Shaping a nanobody against TcrA

A methionine on a helix, next to a phenylalanine on a neighbouring strand, marks this site on the transcriptional regulatory protein TcrA from Gimesia panareensis. Asparagines and acidic residues surround the hydrophobic pair.

The target sequence is: MTTKNNQRPLSKLDDYRVLLVEDDPDSQRQITHYLEQAGANVFVVDNGQAAINMALEATQNGFQFEIILMDIEMPGLTGFEAASQLRSEGYKGNIIAFTAYEEKYCREQSLRAGCDEFISKLANRETILEVIRNHSFQQYLKQRMNRVAKTFFNLD

The starting nanobody (VHH) is: EVQLQASGGGFVQPGGSLRLSCAASGSTSGLYYVGWFRQAPGKEREFVSAIAWNGDDRSYYADSVKGRFTISRDNSKNTVYLQMNSLRAEDTATYYCAPLGGSYPRGGYGYWGQGTQVTVSS

Computed backbone of the complex, before any changes:
């Protein structure tokens, strides 16, 4: 017996809510297109302060992004600074650093700022989608394991 | 700073329809999205729908309302609408509209105003 949701027949990101933080309109359009073709609902802001406000306001009001795709290289408040501030405010959702630079120094800085992962903007569509999907699944498992630990071991 | 005011609530039968309005006043220049949220007594506030304020009329819906509710905007009136069709008892709540993603200092979240009550009962 087969249902509409059994094999995710439409896409790999059906009903994911993604916050894309990107100041370049061409990149906004291209990445939004990739994600929407995969079934995601894409919200776009173009600076770090708007990203902070959007993520925190949404969480406070019962709306959680599966992923924030955070451009690191933005004028004003950088993506690292925005990620760091979100973590200091208690944001626990997935933040993926997203940049045109090669990864070595940016990955280390991303993790220090509180990002969960790092994607190159030069990666192809399938790679971008797969990293987003895999990280969201691993975060789900982590949250489930924390609930199990809390139940069996009486931990916070 | 933008202020958003929800209105248009009321009493309807199951299967009925209702249209909510969200009127914006003040400065809208930093407004990215307008969201509809609802809160039933004893429950957490939850997302219903959102629409981009400028540019394309990109709209988003919670799974529980998809196909029944339609969000739209009329920027000439600085107003966002939520058309609610095929209403069910579980849609009973106070409905609020609020800005999402404004470029303002942390701690200056959008002004929610009073909500509007929607009651679905036979």
């Amino acid at each position: 017996m087969t249902t509409k949701n059994n094999q995710r027949p439409l896409s790999k990101l059906d009903d994911y809510r993604v916050l894309l933080v990107e100041d370049d309109p061409d990149s906004q359009r291209q990445i939004t297109h990739y994600l929407e073709q995969a079934g995601a609902n894409v919200f776009v802001v173009d600076n770090g302060q708007a990203a902070i406000n959007m993520a925190l306001e949404a969480t406070q009001n019962g709306f959680q992004f599966e992923i924030i795709l955070m451009d690191i290289e933005m004028p004003g408040l950088t993506g690292f600074e925005a990620a760091s501030q979100l973590r200091s405010e208690g944001y626990k959702g997935n933040i993926i650093a997203f940049t045109a630079y090669e990864e070595k120094y940016c990955r280390e800085q991303s993790l220090r700022a509180g990002c969960d992962e790092f994607i190159s903007k030069l990666a192809n569509r399938e790679t971008i989608l797969e990293v987003i999907r895999n990280h969201s699944f691993q975060q789900y498992l982590k949250q489930r394991m924390n609930r199990v630990a809390k139940t069996f071991f009486n931990l916070d | 700073e933008v202020q958003l005011q929800a209105s248009g609530g009321g009493f309807v039968q199951p299967g009925g329809s209702l249209r909510l309005s969200c009127a914006a006043s003040g400065s809208t220049s930093g407004l990215y999205y307008v969201g509809w949220f609802r809160q039933a007594p004893g429950k957490e506030r939850e997302f219903v729908s959102a629409i981009a304020w400028n540019g394309d009329d990109r709209s988003y819906y919670a799974d529980s309302v998809k196909g029944r509710f339609t969000i739209s905007r009329d920027n000439s009136k600085n107003t966002v609408y939520l058309q609610m069709n095929s209403l069910r008892a579980e849609d009973t709540a106070t409905y609020y509209c609020a800005p999402l993603g404004g470029s303002y200092p942390r701690g200056g979240y959008g002004y929610w105003g009073q909500g509007t009550q929607v009651t679905v009962s036979s």

All structures and binding effects here come from computation, not measurement. Residues are numbered sequentially along each chain, not by an antibody scheme.

At the start, the binder's CDR1 tyrosines lie against the target from F43 to M54, CDR3 follows the helix bearing target N53 and E57, and framework residues meet the target's strand and its N61 loop. Each variant is built on the running best, initially this design, and compared with it.

What does Y32->R/S103->V do? It brings a large predicted loss. Binder Y32 rests against target V45, D46 and A50 and hydrogen bonds to D46 and N47, while binder S103 also bonds to target N47. The variant cannot be placed reliably, so its contacts are unknown. Arginine might seem suited to a nearby aspartate, but it probably cannot replace the ring's packing.

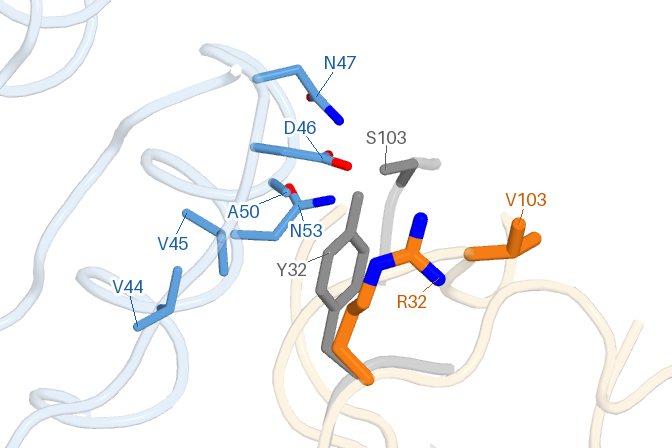
Y32->R/S103->V near target V45, D46, N47 and A50, with old side chains gray, new ones orange and target residues blue. These views use one predicted model apiece and draw its polar contacts as dashes; only those that persist from model to model count as bonds in the text.

How does S103->Y/R106->Y, in CDR3, fare? The result is a predicted loss. The serine's hydrogen bond to target N47 and the arginine's salt bridge to target E89 both disappear. Binder Y103 only grazes target N53, and Y106 finds no lasting partner, so the rings seem to offer little in return.

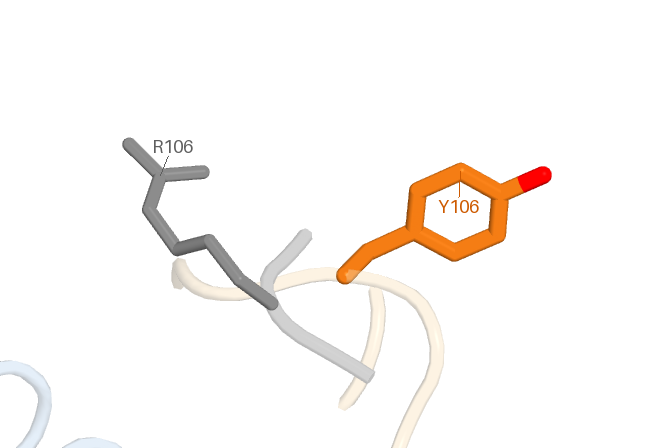
R106->Y, with no target residue near enough to be drawn.

What about Y33->H/G101->Y? The predicted loss is large. Binder Y33 lies against target F43 and M54 and hydrogen bonds to the backbone of V44, while binder G101 bonds through its backbone to target E57. No dependable pose emerges. Histidine may cover the hydrophobic pair poorly, and tyrosine may not fit where glycine sits.

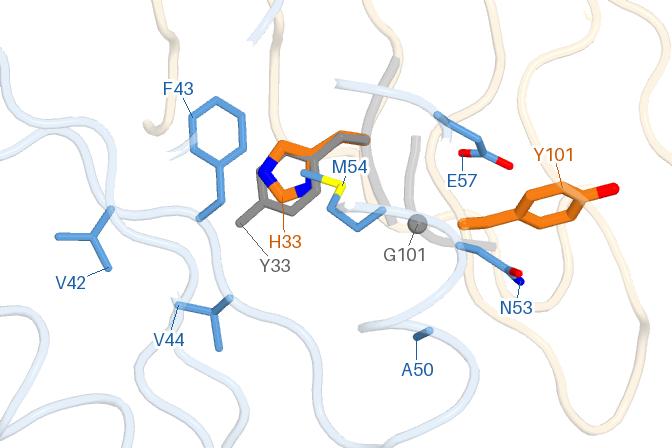
Y33->H/G101->Y beside target F43, V44, M54 and E57.

Where does R58->N/P105->T lead? It leads to a predicted loss. In CDR2, R58 forms a salt bridge with target E36, whereas the shorter, neutral asparagine holds no steady contact. Binder position 105 has none before or after. The missing charge pair is a plausible cause, though removing proline could also loosen CDR3.

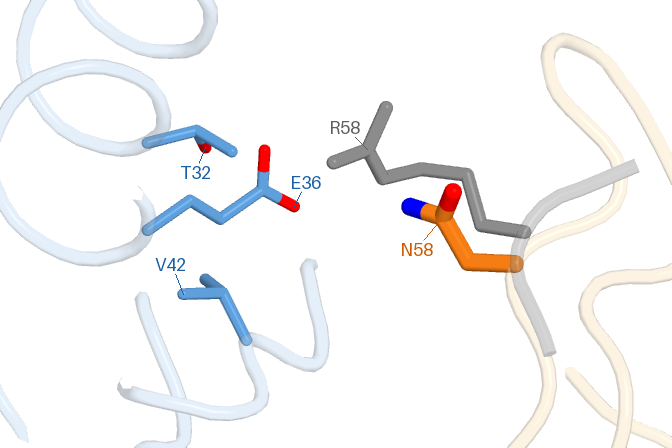
R58->N with target T32, E36 and V42.

What follows from Y33->W/S103->L? A large loss is predicted, and the variant has no trustworthy placement. Tryptophan is aromatic but bulkier than tyrosine, and lacks the hydroxyl that can reach the backbone of target V44. Leucine likewise cannot make serine's bond to target N47. Either swap could be responsible.

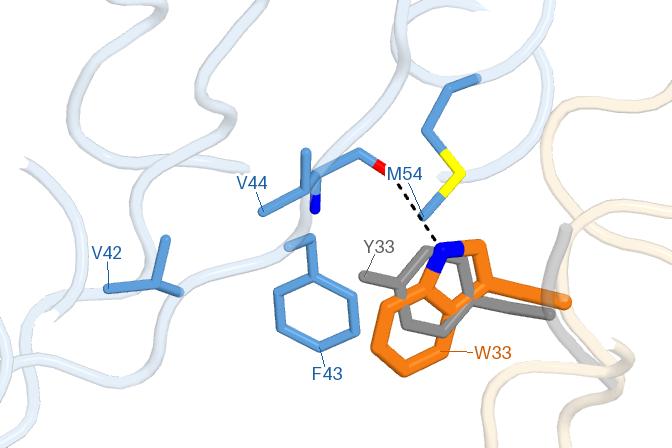
Y33->W among target V42, F43, V44 and M54.

How does the binder respond to G101->A/R106->Y? It takes a large predicted loss. The original residues hold target E57 by a backbone hydrogen bond and target E89 by a salt bridge, and the new contacts cannot be read with confidence. R106->Y also appears in a milder loss above, which hints that even a methyl is unwelcome at binder position 101, without isolating that swap.

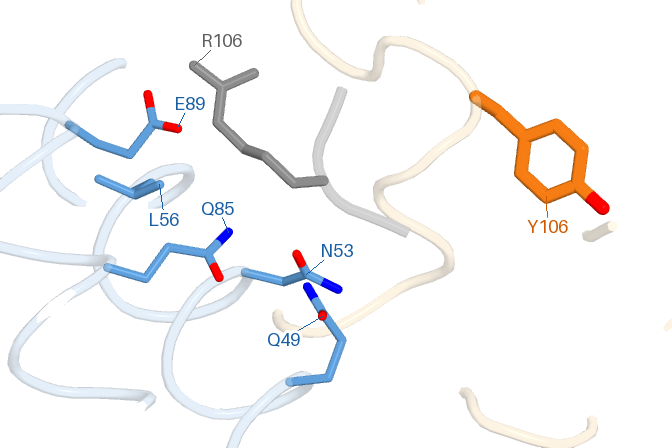
R106->Y near target N53, L56, Q85 and E89.

What comes of A52->P/S103->G? Predicted binding is about unchanged, and neither swap is kept. Binder position 52 has no steady target contact either way. G103 trades serine's bond to target N47 for a backbone bond to target E57. Elsewhere, binder G102 loses its bond to target N53, while the backbone of binder Y104 gains one to target E57. Such exchanges appear to cancel.

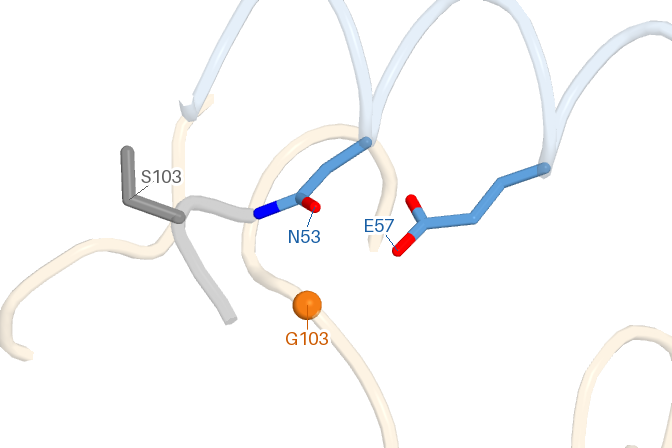
S103->G beside target N53 and E57.

What happens with Y33->F/R58->Q? This pair gives a large predicted loss, with no reliable pose. Phenylalanine keeps the ring but has no hydroxyl for the backbone of target V44, and glutamine has no charge to pair with target E36. Since the variant carrying R58->N suffers less, the hydroxyl probably matters, although it is never removed alone.

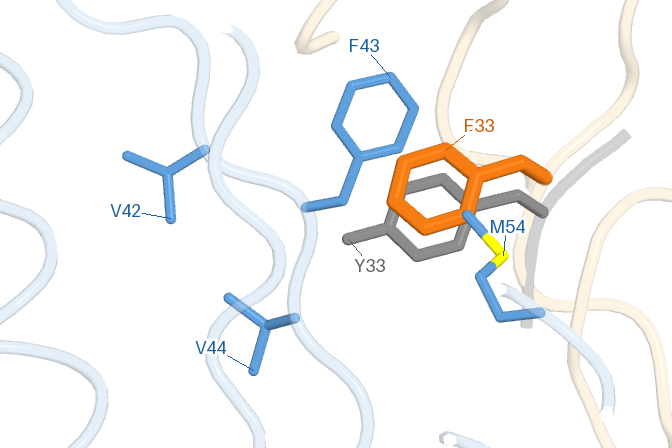
Y33->F with target V42, F43, V44 and M54.

How does L100->E/R106->Q compare? It shows a large predicted loss and settles into no convincing arrangement. Binder L100 leans on target M54, so glutamate would put a charge against a hydrophobic surface, close to the target's acidic E57. Glutamine also forfeits the salt bridge to target E89. Both may contribute.

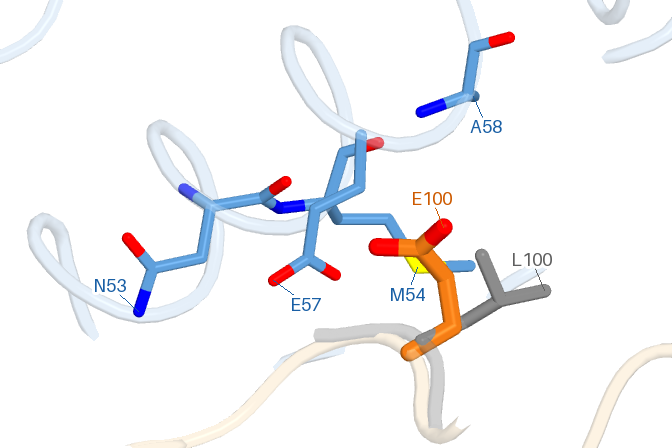
L100->E near target N53, M54, E57 and A58.

What is the effect of A52->R/L100->W? It is a predicted gain, and this variant becomes the running best. Where leucine meets only target M54, binder W100 spreads across target F43, M54, A58 and F63 and hydrogen bonds to the M54 backbone. Binder R52 just brushes target Q28 and V44, and binder A50 loses its contact with target F43. Fuller coverage of the hydrophobic patch is the likeliest explanation, but the swaps are not tested separately.

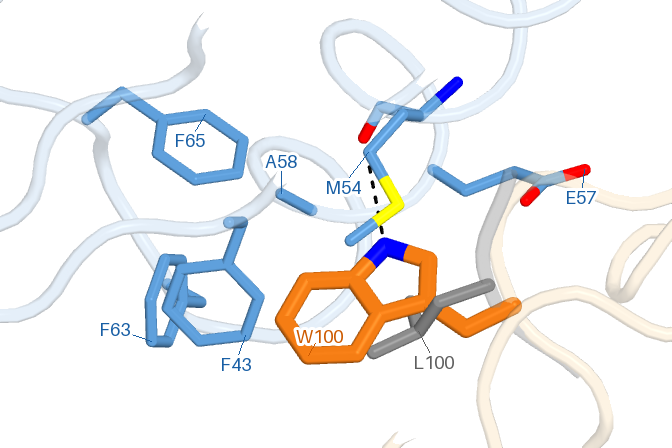
L100->W among target F43, M54, E57, A58, F63 and F65.

With R52 and W100 carried forward, what does G102->W/G107->R do? The prediction is a large loss. The backbone of binder G102 bonds to target N53, and binder G107 skims target E57. The variant's placement is too uncertain to show new contacts. Large side chains in place of these glycines may crowd the interface or reshape CDR3.

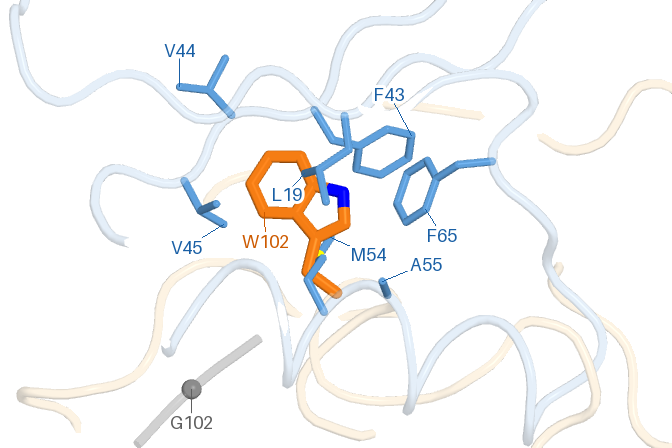
G102->W with target F43, V44, V45, M54 and F65.

And S103->G/G107->A? The prediction hardly moves, so the running best stays. In that design binder S103 only grazes target N53, and glycine does the same. Binder A107 gives up a faint touch on target E57. Little contact is at stake, which fits the outcome.

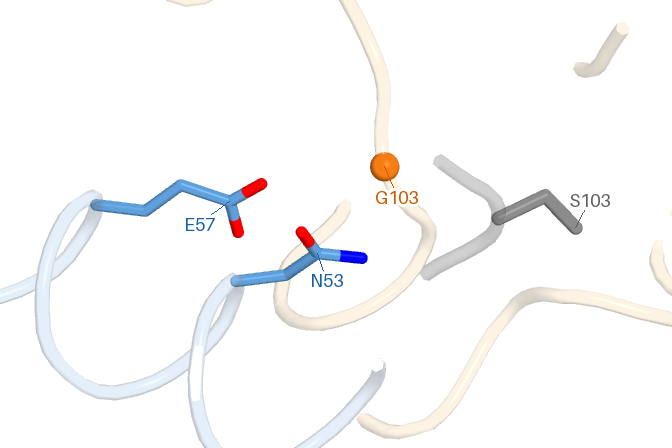
S103->G near target N53 and E57.

How does D56->E/G102->A turn out? A gain is predicted, and both swaps join the running best. Binder A102 keeps the backbone bond to target N53, position 56 in CDR2 has no steady contact before or after, and binder R58 loses some packing against target E36. These contacts do not explain the gain. Alanine might steady the loop, but that is conjecture.

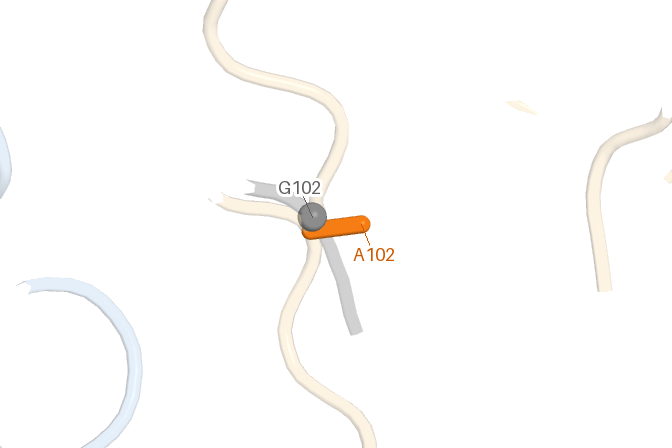
G102->A, with no target residue near enough to be drawn.

What does Y32->L/G107->Y bring? It brings a large predicted loss, without a credible pose. Leucine cannot reproduce the tyrosine's hydrogen bonds to target D46 and N47. Binder G107 has no lasting target contact here, but a ring there could disturb CDR3, so the cause remains open.

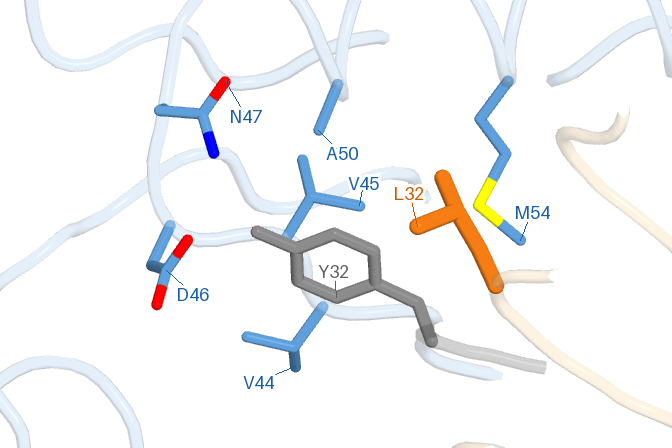
Y32->L beside target V45, D46, N47 and A50.

Where does R52->L/G101->E leave the design? At a large predicted loss, with no dependable placement. Binder R52 only brushes target V44, whereas binder G101 bonds through its backbone to target E57. Glutamate would add bulk and a like charge beside that residue, making it the likelier cause.

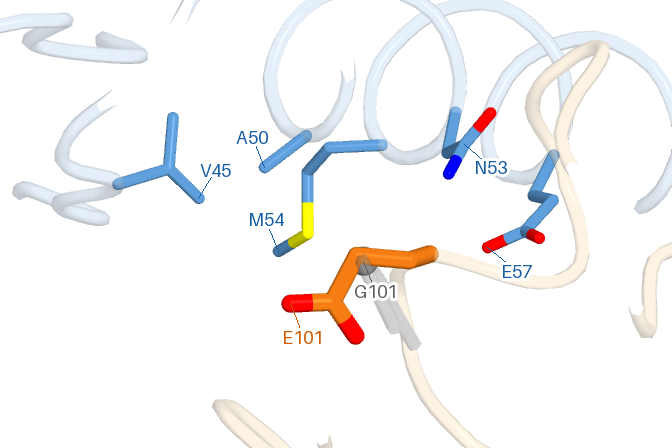
G101->E near target A50, N53, M54 and E57.

The overall best design carries A52->R/D56->E/L100->W/G102->A. It shows a large predicted gain over the start, and its interface is modelled with moderate confidence.

Its sequence is: EVQLQASGGGFVQPGGSLRLSCAASGSTSGLYYVGWFRQAPGKEREFVSAIRWNGEDRSYYADSVKGRFTISRDNSKNTVYLQMNSLRAEDTATYYCAPWGASYPRGGYGYWGQGTQVTVSS

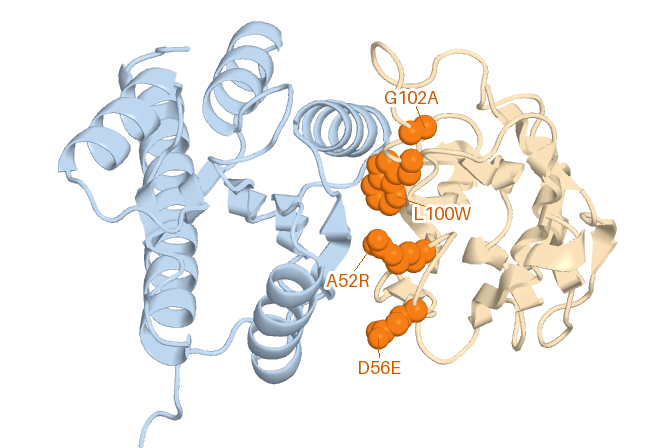
The whole final complex, with the target pale blue, the binder pale orange and side chains that differ from the start as orange spheres.

So what does this target want? The predictions favor aromatic side chains that both pack and hydrogen bond: binder Y32 by target V45, D46 and N47, binder Y33 on target F43 and M54, and binder W100 across the patch extending to target F63. They favor small residues where CDR3 meets the helix, with glycine at 101 and alanine or glycine at 102, and they favor keeping binder R58 opposite target E36. The framework contacts, never varied, remain in the model: binder Y60 on the target's strand, binder F47 on target F63, and binder F37, R45 and W112 around target N61.

Because every swap comes with a partner, advice on single positions is an inference. With that limit, the predictions argue against replacing either CDR1 tyrosine, putting an acid at binder position 100, giving 101 a side chain, or adding much bulk at 102, 103 or 107. Replacing binder R106 also accompanies predicted losses, although its salt bridge is absent from the final model.